Reading a nanobody interface on bacterial 3-dehydroquinate dehydratase

This site on bacterial 3-dehydroquinate dehydratase poses a mixed chemical problem. Two helices and the neighboring strands present aromatic rings and small nonpolar side chains among charged groups, most of them acidic. A binder has to cover the nonpolar surface while finding partners for the polar groups it takes away from water. All structures and outcomes here are model predictions, untested by experiment.

Target sequence: MSLTVTVLNGPNLNRLGKRQPDVYGSTTLVDVEDMIRREADELGVELQFFQSNHEGELIDAVHAAADAGHAVIINPGGFTHTSVALRDALAEIHDGAGFVEVHISNVHAREAFRHHSFLSPIALGVIAGLGTYGYVAALRYLATIAHPSA

Starting nanobody: QVQLVESGGGLVQAGGSLRLSCAASGNISSFKRMGWYRQTPGSQRELVATILITGSSSAGNTNYVDSVKGRFTISGDNAKNTVYLQMSSLKPEDTAVYYCNLKNLFTSRGEPDEYWGQGTQVTVSS

Predicted structure:
Amino acid sequence: MSLTVTVLNGPNLNRLGKRQPDVYGSTTLVDVEDMIRREADELGVELQFFQSNHEGELIDAVHAAADAGHAVIINPGGFTHTSVALRDALAEIHDGAGFVEVHISNVHAREAFRHHSFLSPIALGVIAGLGTYGYVAALRYLATIAHPSA
Amino acid sequence: QVQLVESGGGLVQAGGSLRLSCAASGNISSFKRMGWYRQTPGSQRELVATILITGSSSAGNTNYVDSVKGRFTISGDNAKNTVYLQMSSLKPEDTAVYYCNLKNLFTSRGEPDEYWGQGTQVTVSS
Repeated sequence: MSLTVTVLNGPNLNRLGKRQPDVYGSTTLVDVEDMIRREADELGVELQFFQSNHEGELIDAVHAAADAGHAVIINPGGFTHTSVALRDALAEIHDGAGFVEVHISNVHAREAFRHHSFLSPIALGVIAGLGTYGYVAALRYLATIAHPSA
Repeated sequence: QVQLVESGGGLVQAGGSLRLSCAASGNISSFKRMGWYRQTPGSQRELVATILITGSSSAGNTNYVDSVKGRFTISGDNAKNTVYLQMSSLKPEDTAVYYCNLKNLFTSRGEPDEYWGQGTQVTVSS
């Protein structure tokens, strides 16, 4: 059976490549999706994508992923630091296939209010500050734990 | 590909009721928005009602255009990939072609994320 990974991107990630290129680079969200698809093809992993600036829509997407039994890669954007509601939704993923939390920037080198994550205590792991490669690393990790080598 | 098949349209007297159905088939995402739009000749398609579907449950968020609130009800049977529009207290201004819409919210490679039905005529006579 192939692994399916749902890739969720939170607020403002639809503007990736346009805003703050000295922080996030010039890579767009579509470029990230294309990059991850090539990796998934090599790994035999199926992908689904969703991005929203709305907390409720992200929560609904998490519920849909949980009901489908998907593993999750999530870049929660600013909801990382503010959303107990998103954390509570991700508890269902934690109870299932699990999720990896991703940040393009090194949030620990930025403003103090970015140093805390409501999600990290229940994530499989956190990848921060490795640019868009963090999505690839998360995908490879999820593929590894779903299909461990004999 | 996704196919949408509408049914239940027709001619009805003002004050009457109709129930529209839209059955979806094909590669349907478990996370989607389905709904009904309507159009009269020479006008833009107007939203009528939508329902968010997050899995096997049909109890997602609904949205209605103001002119149909309290008269129309959207519901879903996610096991059958079918949504319904119960239309009550119909008025002549509800006369239009009604289109089913499906938007897959999880996106995948190489497929459109939005699909439309062929439309079903609703005619409300005075």

Residues are numbered sequentially along each chain, without an antibody numbering scheme, and CDR1, CDR2 and CDR3 are the nanobody's binding loops. Each trial alters the running best, which at first is the starting nanobody.

Trial 1. What follows from serine in place of Thr54 in CDR2, with tyrosine in place of Pro112 in CDR3? Thr54 rests against the target's Asp60, while Pro112 has no consistent contact. Prediction: Affinity decreases, and the pair is dropped. The model cannot place this variant reliably. Losing threonine's methyl group or proline's backbone restraint could be responsible, but the trial cannot separate them.

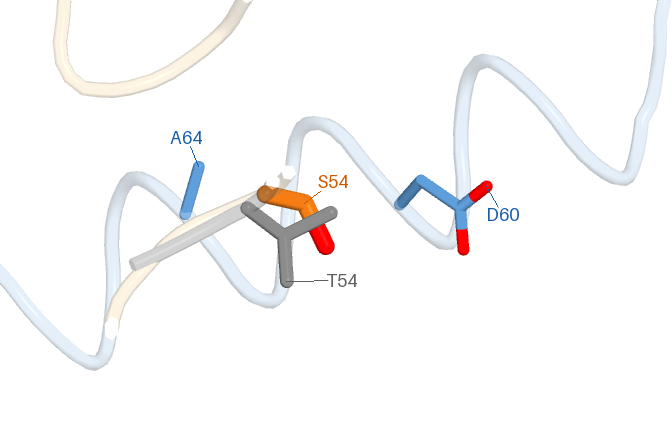
Serine in place of Thr54 near the target's Asp60 and Ala64, with the old side chain gray, the new one orange and target residues blue. Each close-up shows one of several predicted models, with close polar atoms joined by dashes; the description keeps to bonds found in a majority of the models.

Trial 2. How does the nanobody fare with alanine in place of Thr107? This CDR3 residue makes a backbone-to-backbone hydrogen bond with the target's Phe49, and its hydroxyl appears to engage that backbone too. Prediction: The change is predicted to impair binding severely, and no dependable pose emerges. Alanine retains the backbone groups, so the likely trouble is that it gives up a polar side-chain interaction and offers nothing in exchange.

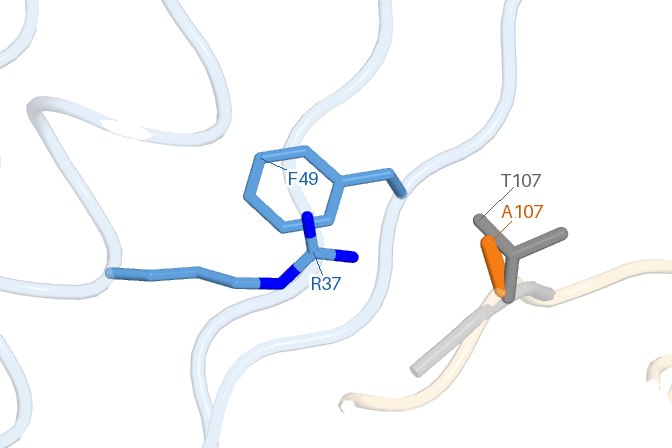
Alanine in place of Thr107, with the target's Arg37 and Phe49.

Trial 3. What is the effect of lysine in place of Arg109 in CDR3? The arginine forms a salt bridge with the target's Asp41 and lies against the target's Arg37, despite their like charges. Prediction: Computed affinity is essentially unchanged, and Arg109 stays. Lysine still lies along Arg37 but pairs with the target's Asp34. One salt bridge apparently substitutes for the other, since this helix offers a choice of acidic partners.

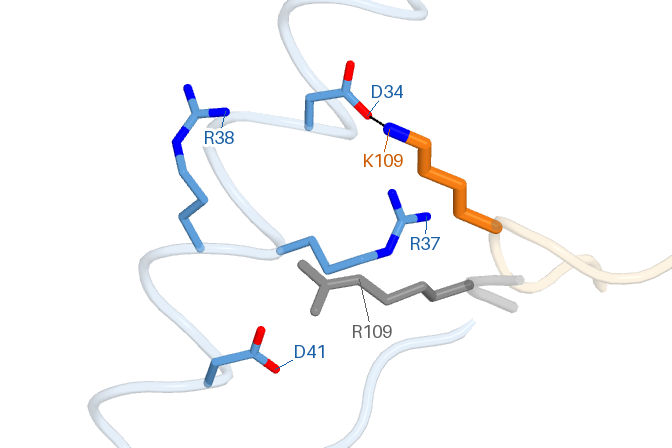
Lysine in place of Arg109, with the target's Asp34, Arg37, Arg38 and Asp41.

Trial 4. What happens with alanine in place of Gly55 in CDR2 and tyrosine in place of Phe106 in CDR3? Gly55 grazes the target's Asp67, and Phe106 nestles among the target's Thr6, Gln48, Phe50, Ala61 and Ala64. Prediction: Modelled affinity falls sharply, and the nanobody's placement becomes uncertain. Either the added methyl or the added hydroxyl might be hard to accommodate, though the hydroxyl enters the more enclosed setting.

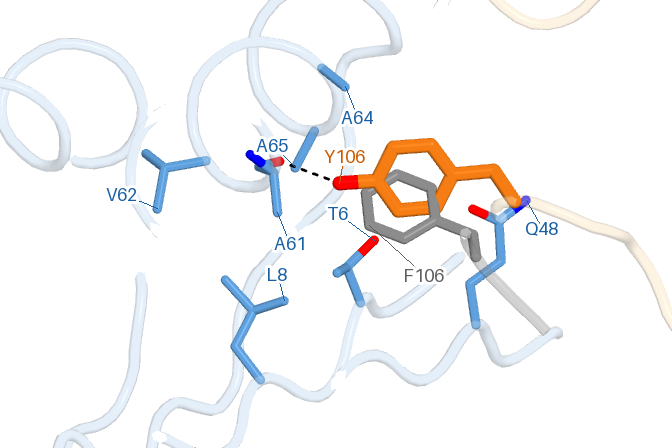
Tyrosine in place of Phe106, with the target's Thr6, Leu8, Gln48, Ala61, Val62, Ala64 and Ala65.

Trial 5. How does CDR2 respond to proline in place of Leu52 and tyrosine in place of Ser56? Leu52 leans on the target's Asp60, and Ser56 only brushes the target's Asp67. Prediction: Together the changes are predicted to destabilize the complex greatly, leaving no trustworthy pose. Proline restricts the backbone and removes its amide hydrogen, while tyrosine adds considerable bulk. Either could disturb the loop.

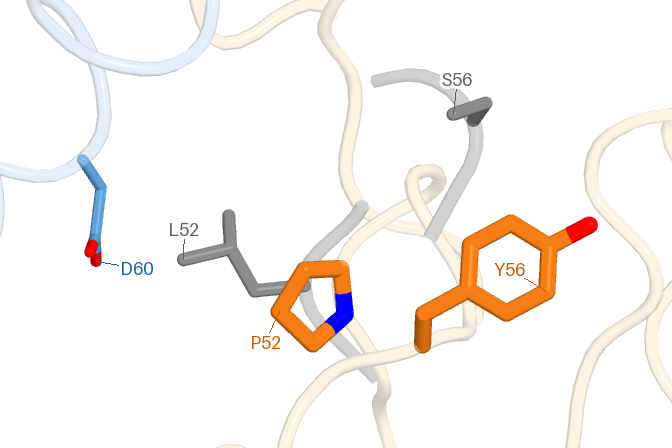
Proline in place of Leu52 and tyrosine in place of Ser56, laid onto the earlier design's pose beside the target's Asp60.

Trial 6. What does leucine in place of Arg109 do? The arginine again starts out alongside the target's Arg37, paired with Asp41. Prediction: Computed affinity decreases, so arginine is retained. Leucine touches the target's Asp34 and Arg37 but cannot form a salt bridge. Given the result with lysine, a positive charge that reaches an aspartate seems to be worth more than relief from repulsion by Arg37.

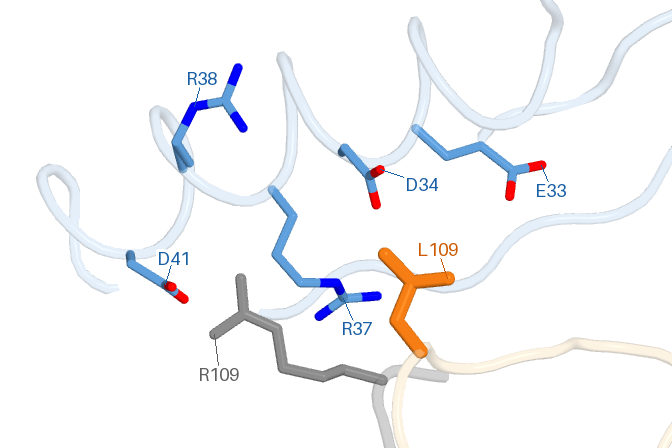
Leucine in place of Arg109, with the target's Glu33, Asp34, Arg37, Arg38 and Asp41.

Trial 7. What comes of leucine in place of Phe31 in CDR1? The ring lies against the target's Phe50, Asp60, Ala61 and Ala64. Prediction: A large loss of affinity is expected, and the model finds no convincing arrangement for the complex. Leucine is also nonpolar, but it is smaller and branched. A broad, flat ring probably spans the surface between Phe50 and the helix in a way that leucine cannot.

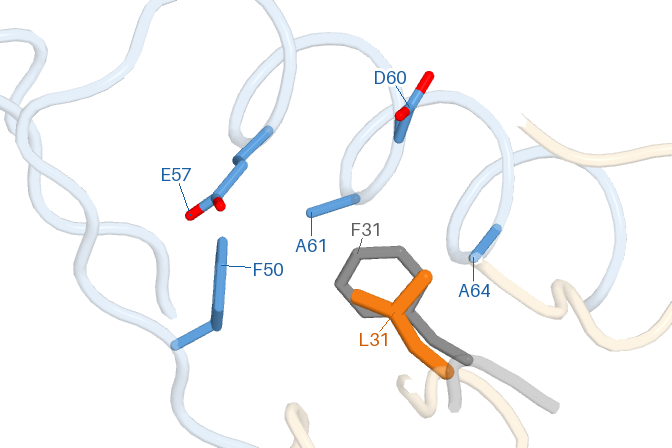
Leucine in place of Phe31, with the target's Phe50, Glu57, Asp60, Ala61 and Ala64.

Trial 8. What results from threonine in place of Ser29 in CDR1, together with tyrosine in place of Phe106? Ser29 has a glancing contact with the target's Gln48, and Phe106 occupies the hollow beside the target's Phe50. Prediction: Modelled affinity falls steeply, with no reliable pose. The tyrosine shared with trial 4 draws suspicion, although both trials include another change.

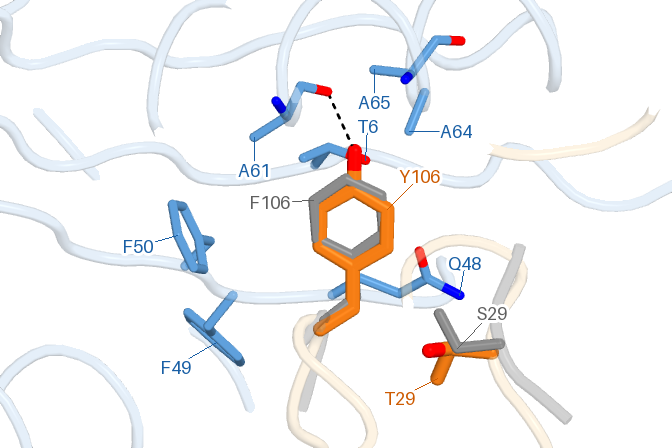
Tyrosine in place of Phe106 and threonine in place of Ser29, with the target's Thr6, Gln48, Phe49, Phe50, Ala61, Ala64 and Ala65.

Trial 9. What does tyrosine in place of Phe106 do alone? The original ring sits between the target's strand residues Thr6, Gln48 and Phe50 and its helix residues Ala61 and Ala64. Prediction: This change is predicted to impair binding severely, again without a settled pose. The hydroxyl probably lacks room or a hydrogen-bond partner in the hollow. Tyrosine is enough to account for trials 4 and 8, which therefore say little about their other changes.

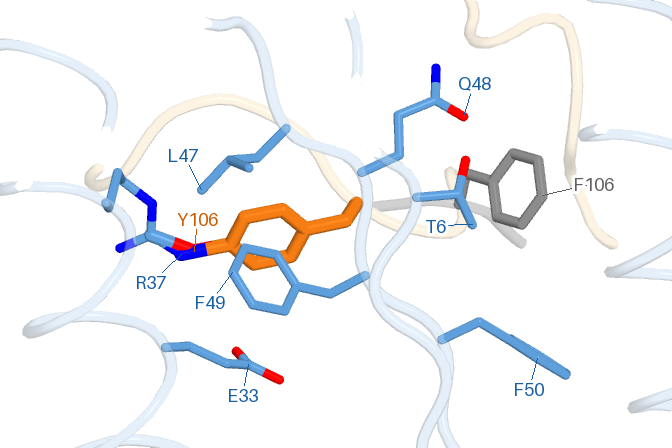
Tyrosine in place of Phe106, with the target's Thr6, Glu33, Arg37, Leu47, Gln48, Phe49 and Phe50.

Trial 10. How does the complex respond to arginine in place of Thr107? The threonine is hydrogen-bonded to the backbone of the target's Phe49. Prediction: Computed affinity increases, and this variant becomes the running best. Arg107 keeps the backbone-to-backbone bond and reaches the target's Glu33 to form a salt bridge, though it also approaches the positive Arg37. Like alanine, arginine lacks the hydroxyl, but its new charge pairing seems to more than repay the loss.

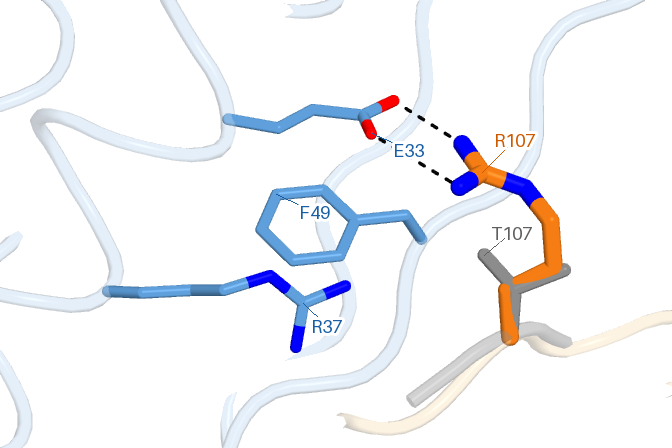
Arginine in place of Thr107, with the target's Glu33, Arg37 and Phe49.

Trial 11. What follows from isoleucine in place of Thr54 and serine in place of Gly55? In the running best, Thr54 touches the target's Ala64, and Gly55 skims the target's Asp67. Prediction: The pair is predicted to stabilize the complex, and both changes are carried forward. Ile54 lies across the target's Asp60, His63 and Ala64, while Ser55 meets Asp67 and hydrogen-bonds to it. Wider nonpolar coverage and the new bond could each help, and this trial does not divide the credit.

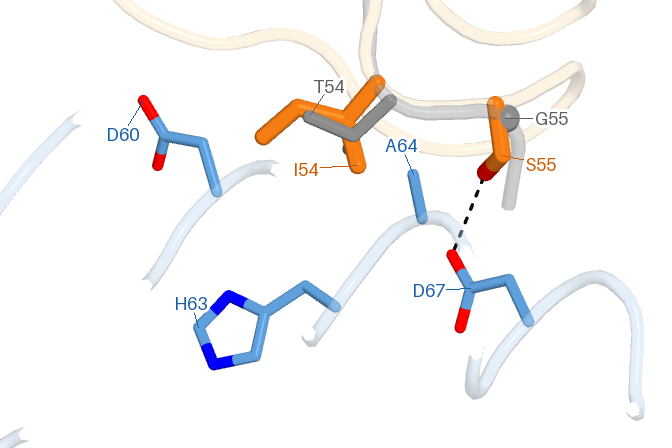
Isoleucine in place of Thr54 and serine in place of Gly55, with the target's Asp60, His63, Ala64 and Asp67.

Trial 12. What is the effect of arginine in place of Glu111 in CDR3? The glutamate has no lasting contact with the target. Prediction: Modelled affinity rises, and Arg111 joins the running best. It hydrogen-bonds to the target's Gln48, and the nanobody's Arg107 now also rests against the target's Phe49. The long hydrogen-bond donor may steady the loop along the strand, and reversing the charge may suit this generally acidic site.

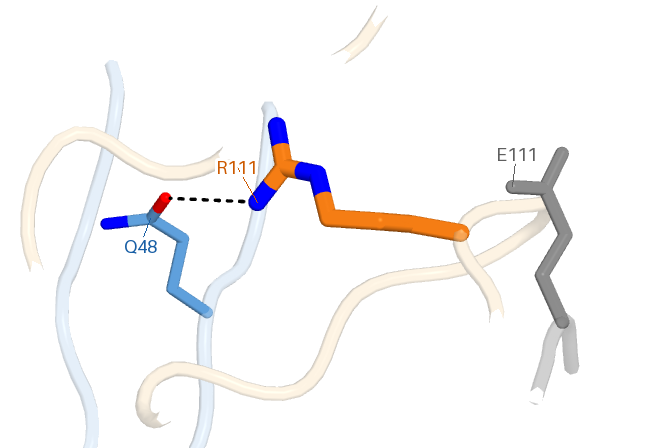
Arginine in place of Glu111, with the target's Gln48.

Trial 13. What happens with glycine in place of Ser29? The serine makes only light contact with the target's Gln48. Prediction: Computed affinity holds about level, and the running best keeps Ser29. Glycine has no persistent contact with the target, which suggests that the serine's touch at the rim of the interface contributes little.

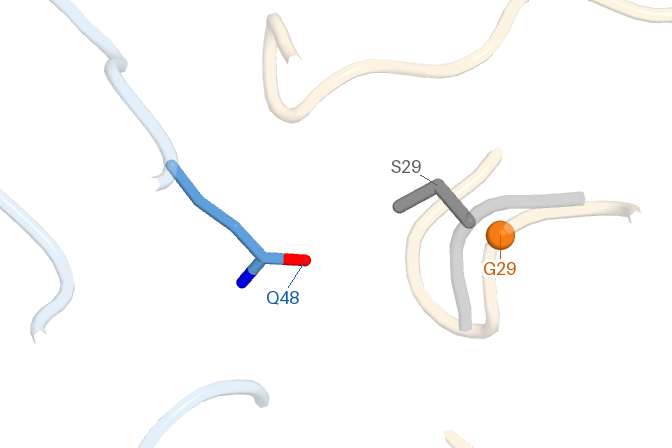
Glycine in place of Ser29, with the target's Gln48.

Trial 14. How does the running best fare with leucine in place of Phe106? The ring still contacts the target's Thr6, Gln48, Phe50, Ala61 and Ala64. Prediction: Modelled affinity decreases greatly, so phenylalanine stays. Leucine keeps only the contact with Gln48. Taken with the tyrosine result, this suggests a closely fitted hollow that leucine underfills and that has no place for an extra hydroxyl.

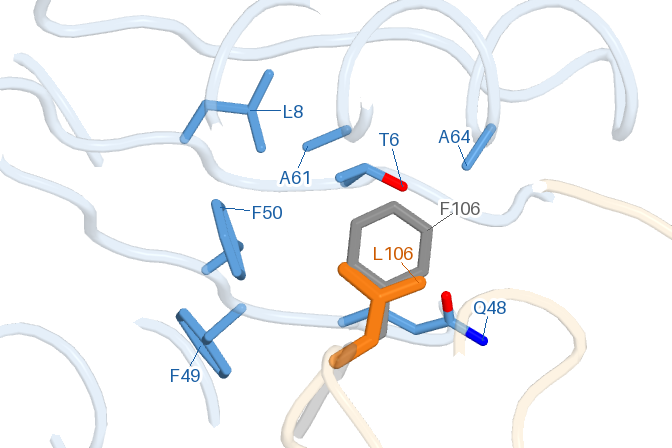
Leucine in place of Phe106, with the target's Thr6, Leu8, Gln48, Phe49, Phe50, Ala61 and Ala64.

Trial 15. What does glutamate in place of Ser55 do? The serine sits against the target's Asp67 and hydrogen-bonds to it. Prediction: The change is predicted to destabilize the complex substantially and is discarded. Glu55 loses Asp67 and merely grazes the target's Ala68. A small hydrogen-bond donor has given way to a longer, negative side chain, which the aspartate probably repels.

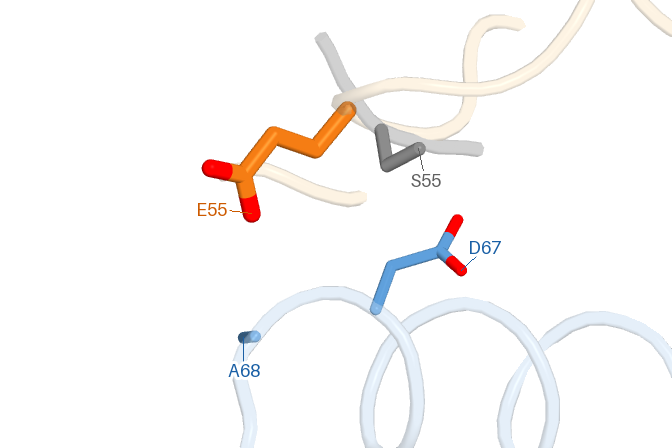
Glutamate in place of Ser55, with the target's Asp67 and Ala68.

Trial 16. What comes of asparagine in place of Leu105 in CDR3? The leucine lies against the ring of the target's Phe50. Prediction: Computed affinity falls a long way, and the model cannot position the nanobody with confidence. Asparagine is similar in size, but its polar amide is costly to take out of water. It is probably a poor cover for the aromatic surface.

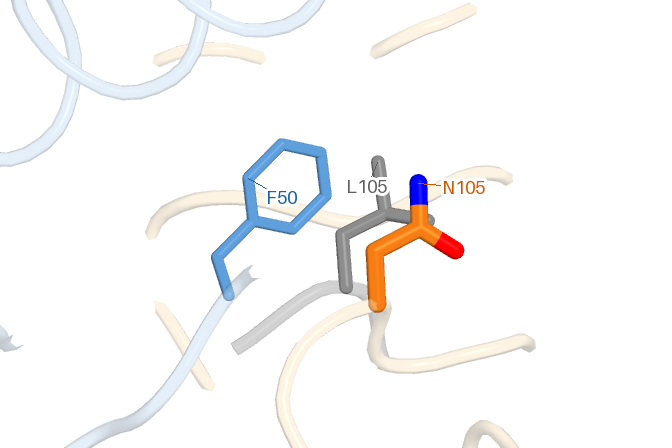
Asparagine in place of Leu105, laid onto the earlier design's pose beside the target's Phe50.

Trial 17. What results from threonine in place of Ile54, restoring the original residue while keeping Ser55? The isoleucine covers the target's Asp60, His63 and Ala64. Prediction: The reversal is predicted to impair binding markedly, and Ile54 remains. Threonine touches only Asp60, and Ser55 loses its hydrogen bond to the target's Asp67. Isoleucine thus appears both to cover the helix and to hold its neighbor in position for that bond.

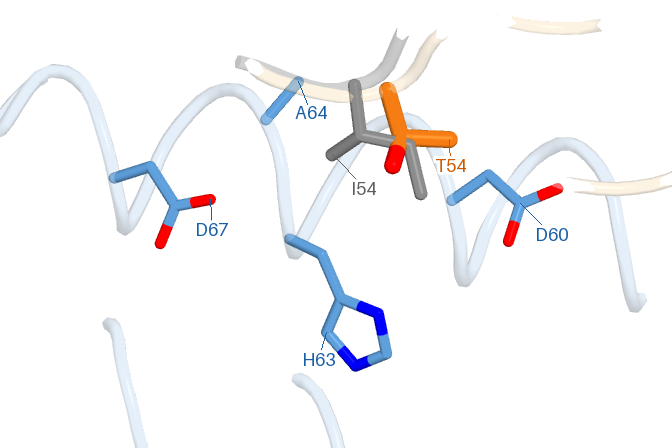
Threonine in place of Ile54, with the target's Asp60, His63, Ala64 and Asp67.

The overall best is the design from trial 12, which carries Ile54, Ser55, Arg107 and Arg111. Its predicted affinity is far higher than that of the starting nanobody, and its interface is modelled with confidence.

Final nanobody: QVQLVESGGGLVQAGGSLRLSCAASGNISSFKRMGWYRQTPGSQRELVATILIISSSSAGNTNYVDSVKGRFTISGDNAKNTVYLQMSSLKPEDTAVYYCNLKNLFRSRGRPDEYWGQGTQVTVSS

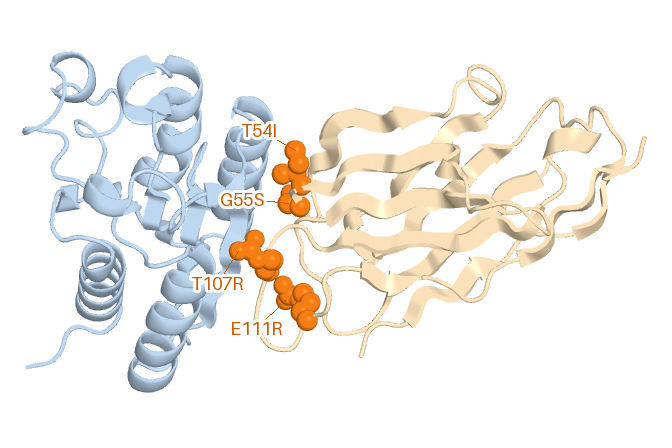
The whole final complex, with the target pale blue, the nanobody pale orange and the side chains that differ from the start as orange spheres.

For this target, the predictions favor a closely fitted nonpolar center. The nanobody's Phe31 and Phe106 cover the target's Phe50, Ala61 and Ala64, with Leu105 also against Phe50. Along the helix, they favor isoleucine at nanobody position 54, beside Leu52, and a small hydrogen-bond donor at 55 facing the target's Asp67.

Around that center, they favor long, positive side chains on the nanobody. Arginine at 107 pairs with the target's Glu33 while its backbone bonds to Phe49, arginine or lysine at 109 reaches Asp41 or Asp34, and arginine at 111 engages Gln48. Position 29 accepts serine or glycine about equally.

The predictions argue against leucine at nanobody positions 31 or 106, a hydroxyl on the ring at 106, a polar amide at 105, threonine at 54 and a negative charge at 55. They also disfavor trimming 107 to alanine or giving up the charge at 109.